The binder in this run lay across a surface of a GCN5-related N-acetyltransferase from Saprospira where several helices, a strand and their connecting loops meet. That surface mixes aromatic side chains, exposed backbone and charged edges. The binder, an 88-residue miniprotein with three helices, covered it mainly with its third helix.

Target sequence: MSIQIRPGNPQDIPAIHALVRELAIYEQAEAEHTVSIEEMKEHAFGPQAYFSFLVAENEQGQILGMALYFFSYSTWKGPCLYLEDLVVKEDCRRQGIGQLLFDKLLQIAKTKKVGRMSWQVLDWNAPAIAFYKKLGAQLDESWINCQFRKEFIENY

Starting binder: MSLSEEELEELRERFEEYADRLDELRRELAENPSPETVREIKRVAKEFGELIEEVPDSFVDLLWDIADFIFYVMNKLDREILRFKEKQ

Predicted starting complex, target first:
């Protein structure tokens, strides 16, 4: 089977929305997935785009995986690439889709001459951590994530 | 460092065993949430991570055999364990 990695377009948003929703199996997790397809299209393709994405597509036009990323800025390193999500569909494992997506994203990072490519992994996820380290990723545990959630911001 | 054909096949089999075990535990957690299942997932995940760390640098391309597992099953486990902790 031939798999193509390509930039996403607006018609792909329902498929990538579904891939992310698929990670949330039960009702409570689905309630936490509050971004609509229409909002997601605006966030990707509107006048102020917040992210870009790649899709993995088979010959039948089915979307088998995706990588969602955005550019940020470092005052020390210049433009940087942040990988927010890389998802492969459950029934498509062992087809090399994850590698194709990751390699394409690295090619984009190289072409754009970013100062770094970053992502996060949960601290208990030893297989993913080990995987990334063996591929050459450097872990940086020195930064604490700080955030104000939506309710705090709305009531400020 | 070099691995024989037998050692490579054994390594692939161990990858499959860990992947299958974690996928089984993921389904168990989703169906019957319990702190015991979370502890077992973390124990098995740690062992799998240790196995991955043992892969010689010259054989790193073998790790792409598990990449799709990482990008699907471990994604689901991450979210399910976070959700379980929020309910505690």
């Amino acid at each position: 089977m031939s798999i193509q990695i390509r930039p996403g377009n607006p018609q792909d948003i329902p498929a990538i929305h579904a891939l992310v929703r698929e990670l949330a199996i039960y009702e409570q997790a689905e309630a936490e997935h509050t971004v609509s397809i229409e909002e997601m299209k605006e966030h990707a393709f509107g006048p102020q785009a917040y992210f870009s994405f790649l899709v993995a597509e088979n010959e039948q036009g089915q979307i088998l995986g995706m990588a969602l990323y955005f550019f940020s800025y470092s005052t020390w390193k210049g433009p940087c690439l942040y990988l927010e999500d890389l998802v492969v569909k459950e029934d498509c494992r062992r087809q090399g889709i994850g590698q194709l997506l990751f390699d394409k994203l690295l090619q984009i990072a190289k072409t754009k001459k970013v100062g770094r490519m970053s992502w996060q992994v949960l601290d208990w996820n030893a297989p993913a951590i080990a995987f990334y380290k063996k591929l050459g990723a450097q872990l940086d545990e020195s930064w604490i994530n700080c955030q104000f959630r939506k309710e705090f911001i709305e009531n400020y | 460092m070099s691995l024989s054909e037998e050692e490579l096949e054994e390594l692939r089999e161990r990858f499959e065993e860990y992947a299958d075990r974690l996928d089984e535990l993921r389904r168990e957690l989703a169906e019957n949430p319990s702190p015991e299942t979370v502890r077992e997932i973390k124990r098995v995940a740690k062992e799998f991570g240790e196995l991955i760390e043992e892969v010689p640098d010259s054989f790193v391309d073998l790790l792409w055999d598990i990449a799709d597992f990482i990008f699907y099953v471990m994604n689901k486990l991450d979210r399910e364990i976070l959700r379980f902790k929020e309910k505690q």

The structures here were modeled rather than measured, so every effect on binding is a prediction. Each candidate was made from the best design so far, called the parent, and compared with it.

## Candidate 1: position 63

The first substitution was L to V at position 63, in the third helix, where the leucine rested against the target's F131 and K134. The change was predicted to make a better binder, and this candidate became the parent.

Valine kept both contacts, and the binder's nearby A67 and D68 gained packing against target G98 and I97. A shorter hydrophobic side chain may have let the helix settle closer.

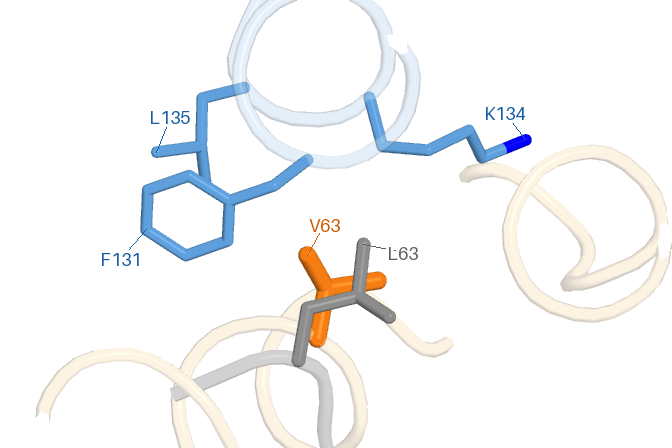
L to V at position 63 beside target F131, K134 and L135, with the old side chain gray, the new one orange and target residues blue. These views use one predicted model apiece and draw its polar contacts as dashes; a bond that most other predictions lack is treated as absent in the text.

## Candidate 2: position 71

Next came F to L at position 71, also in the third helix. The phenylalanine sat among target L86, V88, G98, F131 and Y132, and its backbone hydrogen-bonded to that of V88. In the model, the substitution made binding far weaker, and it was dropped.

Leucine still reached L86, V88 and G98, but lost the aromatic neighbors and the backbone bond. Hydrophobicity alone apparently could not replace a broad, flat ring.

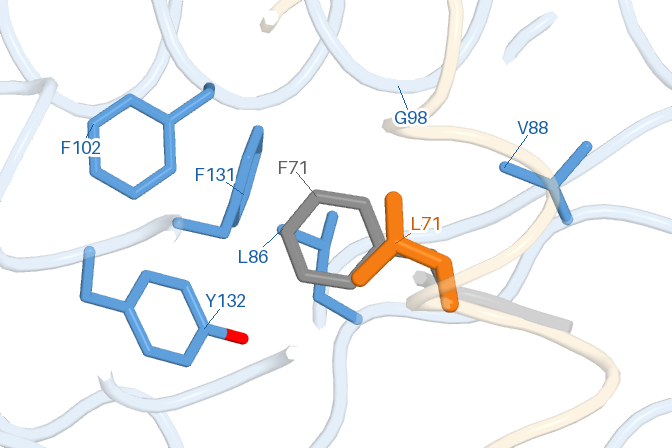
F to L at position 71, with target L86, V88, G98, F131 and Y132.

## Candidate 3: positions 76, 78 and 80

This candidate combined K to A at position 76, D to E at position 78 and E to M at position 80, all in the third helix. K76 hydrogen-bonded to the target backbone from E22 to A24, D78 touched L122 and hydrogen-bonded to N125, and E80 lay against I25. The computed affinity exceeded the parent's, so all three were carried forward.

A76 and M80 only grazed the target. E78 kept the bond to N125 while adding one to the L122 backbone and packing against W124. Its longer reach may have helped, though no single substitution could be credited.

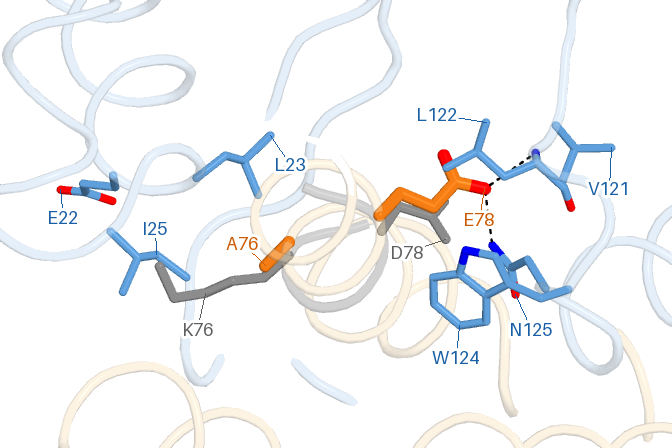
D to E at position 78 and K to A at position 76, with target E22, L23, L122, W124 and N125.

## Candidate 4: position 78

E to M at position 78 replaced the glutamate that contacted target L122, W124 and N125. The prediction was a loss in affinity, and the glutamate stayed.

Methionine touched only L122, and the binder's I41 and A45 came off W124. With similar length but no carboxylate, it lost the hydrogen bonds, suggesting that this loop needed a polar partner.

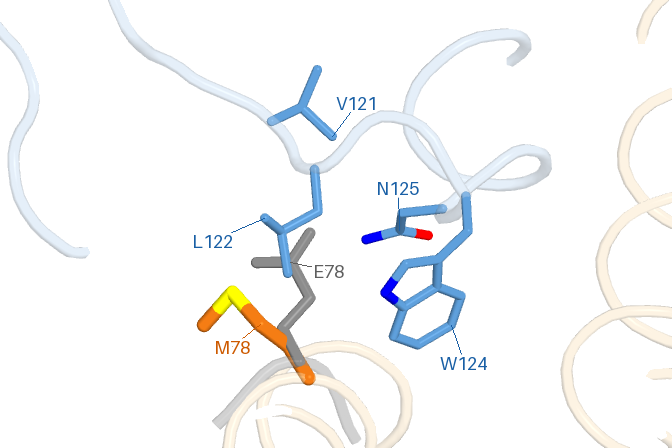
E to M at position 78, with target L122, W124 and N125.

## Candidate 5: position 71

F to N at position 71 exchanged the ring lying between target V88, F131 and Y132 for a small amide. This was predicted to leave a poorer binder than the parent.

Asparagine only brushed Y132. Like leucine, it probably left the pocket underfilled, although the contacts did not explain why leucine's predicted penalty was larger.

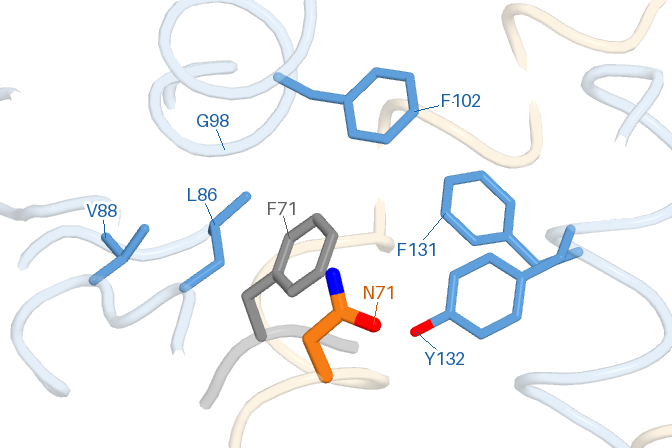
F to N at position 71, with target L86, V88, F131 and Y132.

## Candidate 6: position 77

L to Y at position 77 enlarged a third-helix residue that scarcely reached target W124. On this prediction, binding would be much weaker, so the leucine was kept.

Tyrosine did pack against W124, but the binder's I41 and A45 lost contact with it, as did A67 with G98. The added bulk may have disturbed how the second and third helices shared the tryptophan.

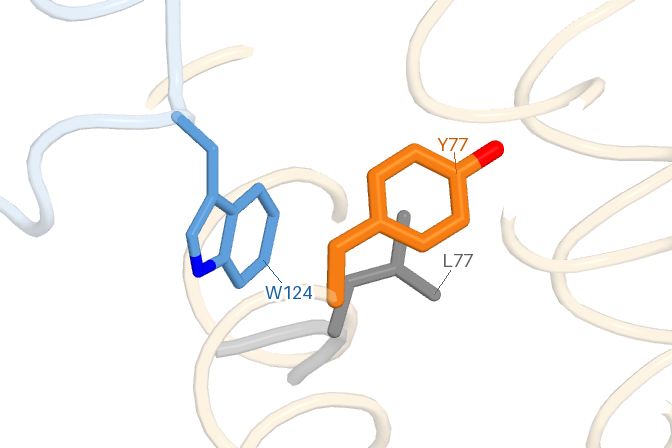
L to Y at position 77, with target W124.

## Candidate 7: position 54

E to K at position 54 reversed a charge in the second helix that had no lasting target contact. Modeled affinity roughly equaled the parent's, and the parent was retained.

Lysine found no partner either, likely sitting too far away for its charge to matter.

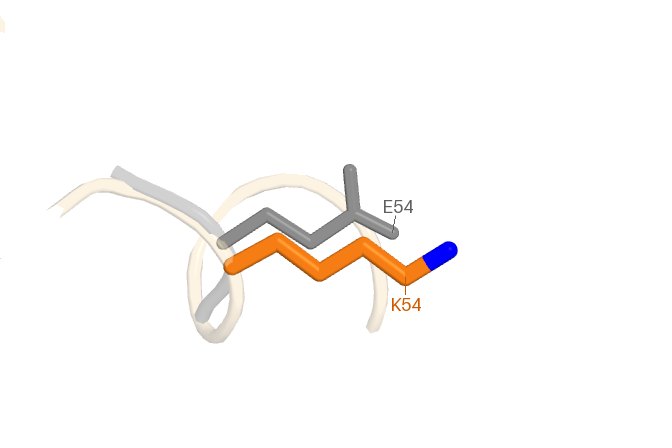
E to K at position 54, with no target residue close enough to draw.

## Candidate 8: positions 23, 59 and 72

Here D to E at position 23 and F to H at position 59 accompanied Y to V at position 72. D23 and F59 had no steady target contacts, while Y72 touched L23 and V88 and hydrogen-bonded to E90. Predicted affinity showed little change, and none was adopted.

V72 touched V88 and R93, and H59 stayed clear. In the first helix, E23 and R26 engaged target Y26, while salt bridges to R93 and E90 disappeared. Gains and losses may have canceled.

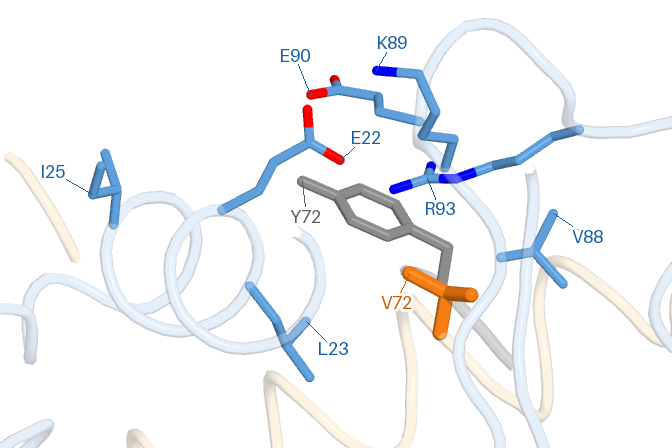
Y to V at position 72, with target L23, V88, E90 and R93.

## Candidate 9: position 53

E to N at position 53 altered a second-helix residue that touched target A130, formed a salt bridge with K133 and made a backbone hydrogen bond to K134. The binder was predicted to be essentially unchanged, and the parent stayed.

Asparagine kept only the backbone bond, so the salt bridge seemed to contribute little.

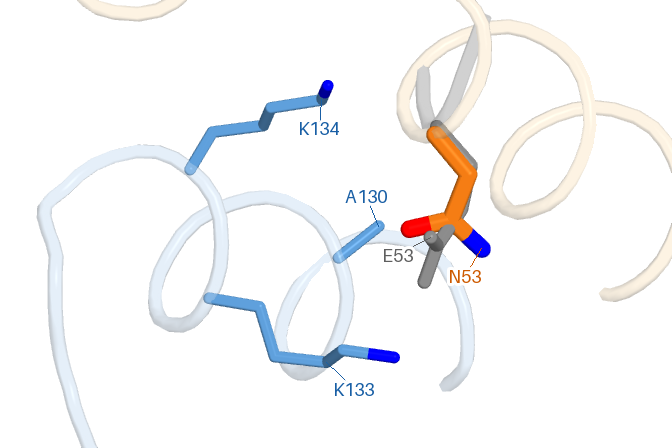
E to N at position 53, with target A130, K133 and K134.

## Candidate 10: positions 1, 23 and 60

M to G at position 1, D to E at position 23 and V to I at position 60 came together. Of the old residues, only V60 made even light contact, with target K134 and L135. Modeled binding was hardly different, and the set was left behind.

I60 packed more fully against both, E23 approached the like-charged target E90, and G1 touched nothing. A small packing gain may have been offset by repulsion.

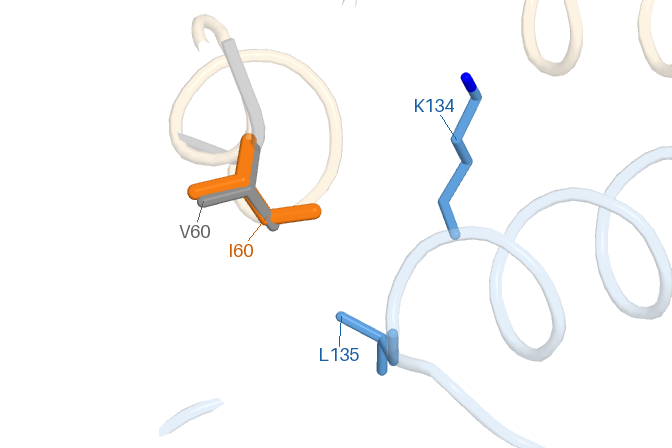
V to I at position 60, with target K134 and L135.

## Candidate 11: positions 42, 63 and 75

This candidate joined K to R at position 42, V to D at position 63 and N to H at position 75. K42 lay against target W124 and V63 against F131 and K134, while N75 touched L23 and hydrogen-bonded to the L86 backbone. Predicted affinity trailed the parent's, and the candidate was discarded.

R42 kept W124, but D63 nearly lost its neighbors, and H75 traded its partners for V121 and Y132. A charge beside F131 or the lost backbone bond could each have been responsible.

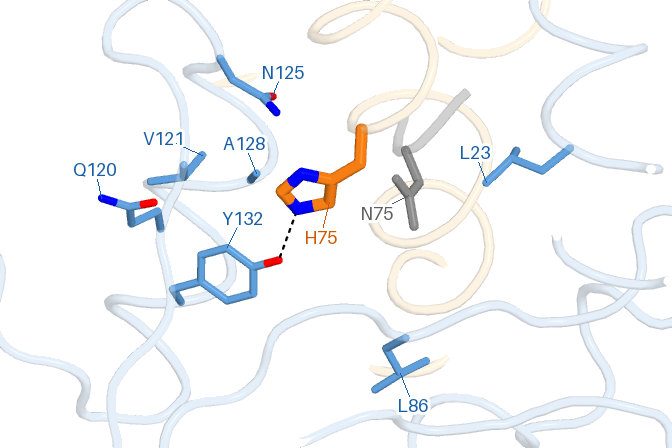
N to H at position 75, with target L23, L86, V121 and Y132.

## Candidate 12: position 27

R to K at position 27 changed a first-helix residue that just reached target E90. The model showed no real change in affinity, and the arginine remained.

Lysine offered the same charge and the same faint contact, probably making the two interchangeable.

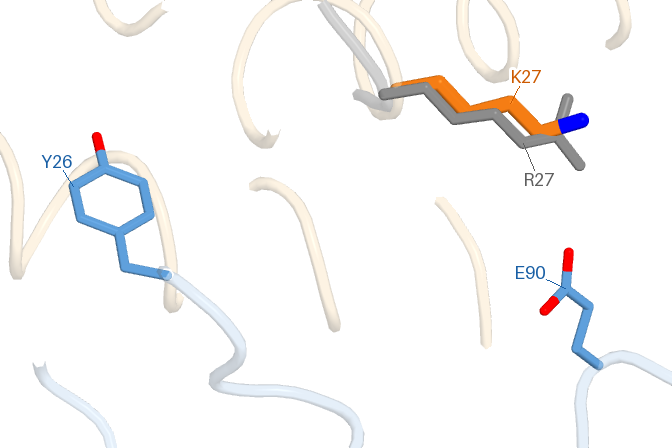
R to K at position 27, with target Y26 and E90.

## Candidate 13: position 30

A to L at position 30 enlarged a first-helix residue resting on target Y26. It was predicted to bind about as well as the parent, which was kept.

Leucine also reached I25, but extra packing at this edge apparently counted for little.

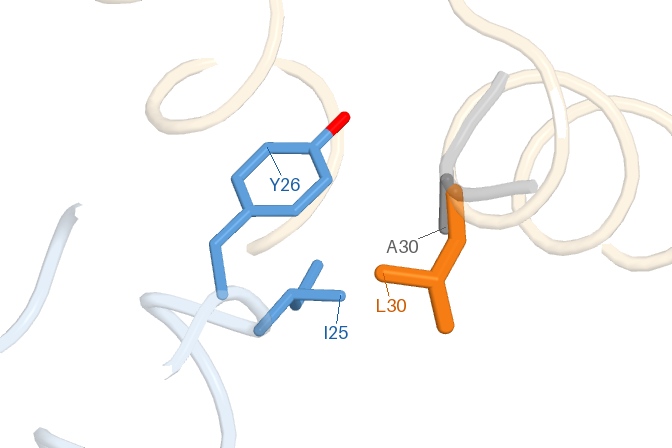
A to L at position 30, with target I25 and Y26.

## Candidate 14: position 2

S to T at position 2 affected the binder's N-terminal loop, which was free of the target at that point. Computed binding was much the same, and the serine stayed.

Threonine likewise made no steady contact, which likely explained the result.

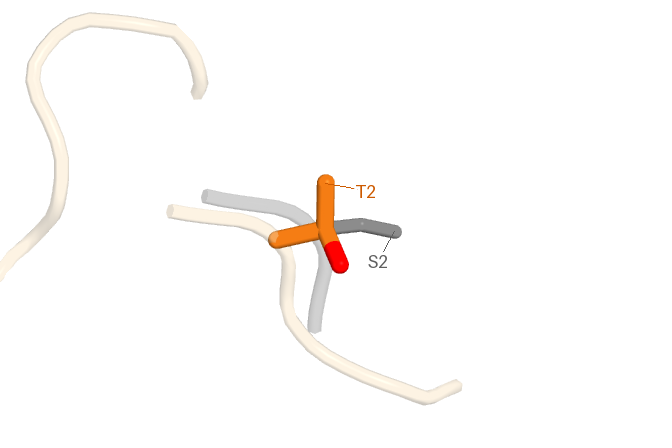
S to T at position 2, with no target residue close enough to draw.

## Candidate 15: position 83

R to L at position 83, late in the third helix, replaced an arginine that formed a salt bridge with target E32. Expected affinity about matched the parent's, so the substitution was not kept.

Leucine packed against A29 and E32, perhaps compensating for the lost charge pair.

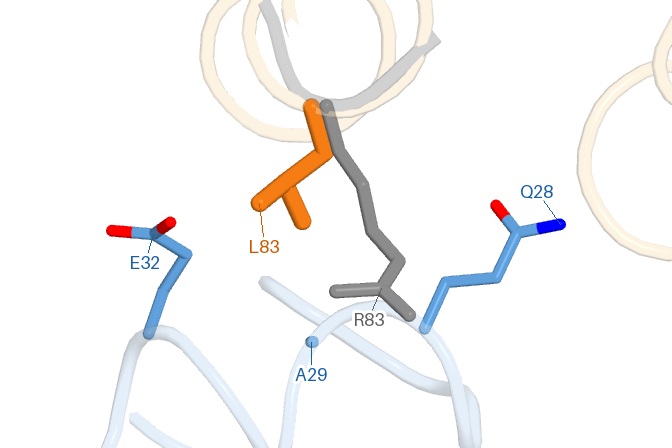
R to L at position 83, with target Q28, A29 and E32.

## Candidate 16: positions 55, 75 and 76

V to I at position 55 was combined with N to D at position 75 and A to V at position 76. V55 made a backbone hydrogen bond to target K134, N75 touched L23 and bonded to the L86 backbone, and A76 grazed L23. The prediction was a loss in affinity, and the parent stood.

I55 kept its bond and V76 reached Y26 and E27. D75 lost the L86 bond and sat near the negatively charged target D85. That was a plausible cause, though it was not tested alone.

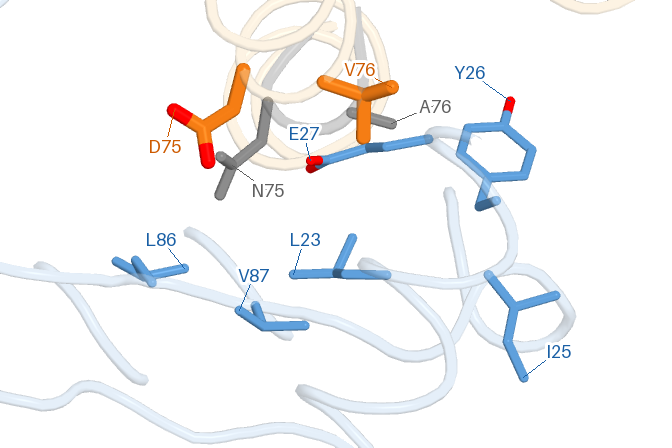
A to V at position 76 and N to D at position 75, with target L23, Y26, E27 and L86.

## Candidate 17: position 53

E to Q at position 53 removed the charge from the residue that contacted target A130, K133 and K134. Binding was predicted to be largely unaffected, and the glutamate was retained.

Glutamine kept all these neighbors without the salt bridge. As with asparagine, the charge appeared dispensable.

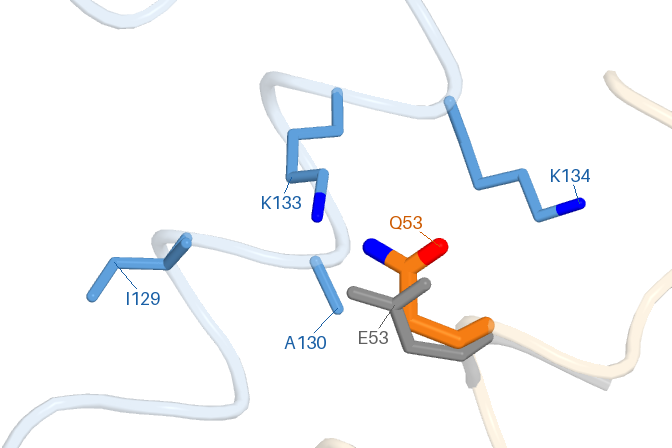
E to Q at position 53, with target A130, K133 and K134.

## The resulting design

The best design was candidate 3, carrying V63, A76, E78 and M80. It was predicted to bind far better than the starting binder, with a confidently modeled interface.

Its sequence: MSLSEEELEELRERFEEYADRLDELRRELAENPSPETVREIKRVAKEFGELIEEVPDSFVDLVWDIADFIFYVMNALERMILRFKEKQ

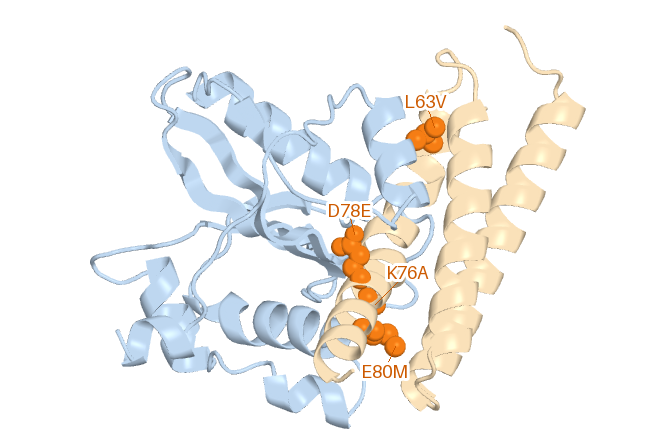
The final complex, with the target pale blue, the binder pale orange and side chains that differ from the start as orange spheres.

## What this target wants

The predictions favored a third helix with phenylalanine at position 71, filling the pocket beside target F131 and Y132, a compact hydrophobic residue at 63, and glutamate at 78 to hydrogen-bond with L122 and N125. Asparagine at 75 looked worth keeping, though it was only changed alongside other residues. The binder's W64, packed against F102, F131 and L135, and D68, hydrogen-bonded to the backbone from R94 to G98, also carried the modeled interface but were never varied.

The models argued against smaller residues at 71, a bulky ring at 77 and a nonpolar side chain at 78, and more tentatively against negative charge at 63 or 75. Peripheral salt bridges and extra packing at the edges made little predicted difference.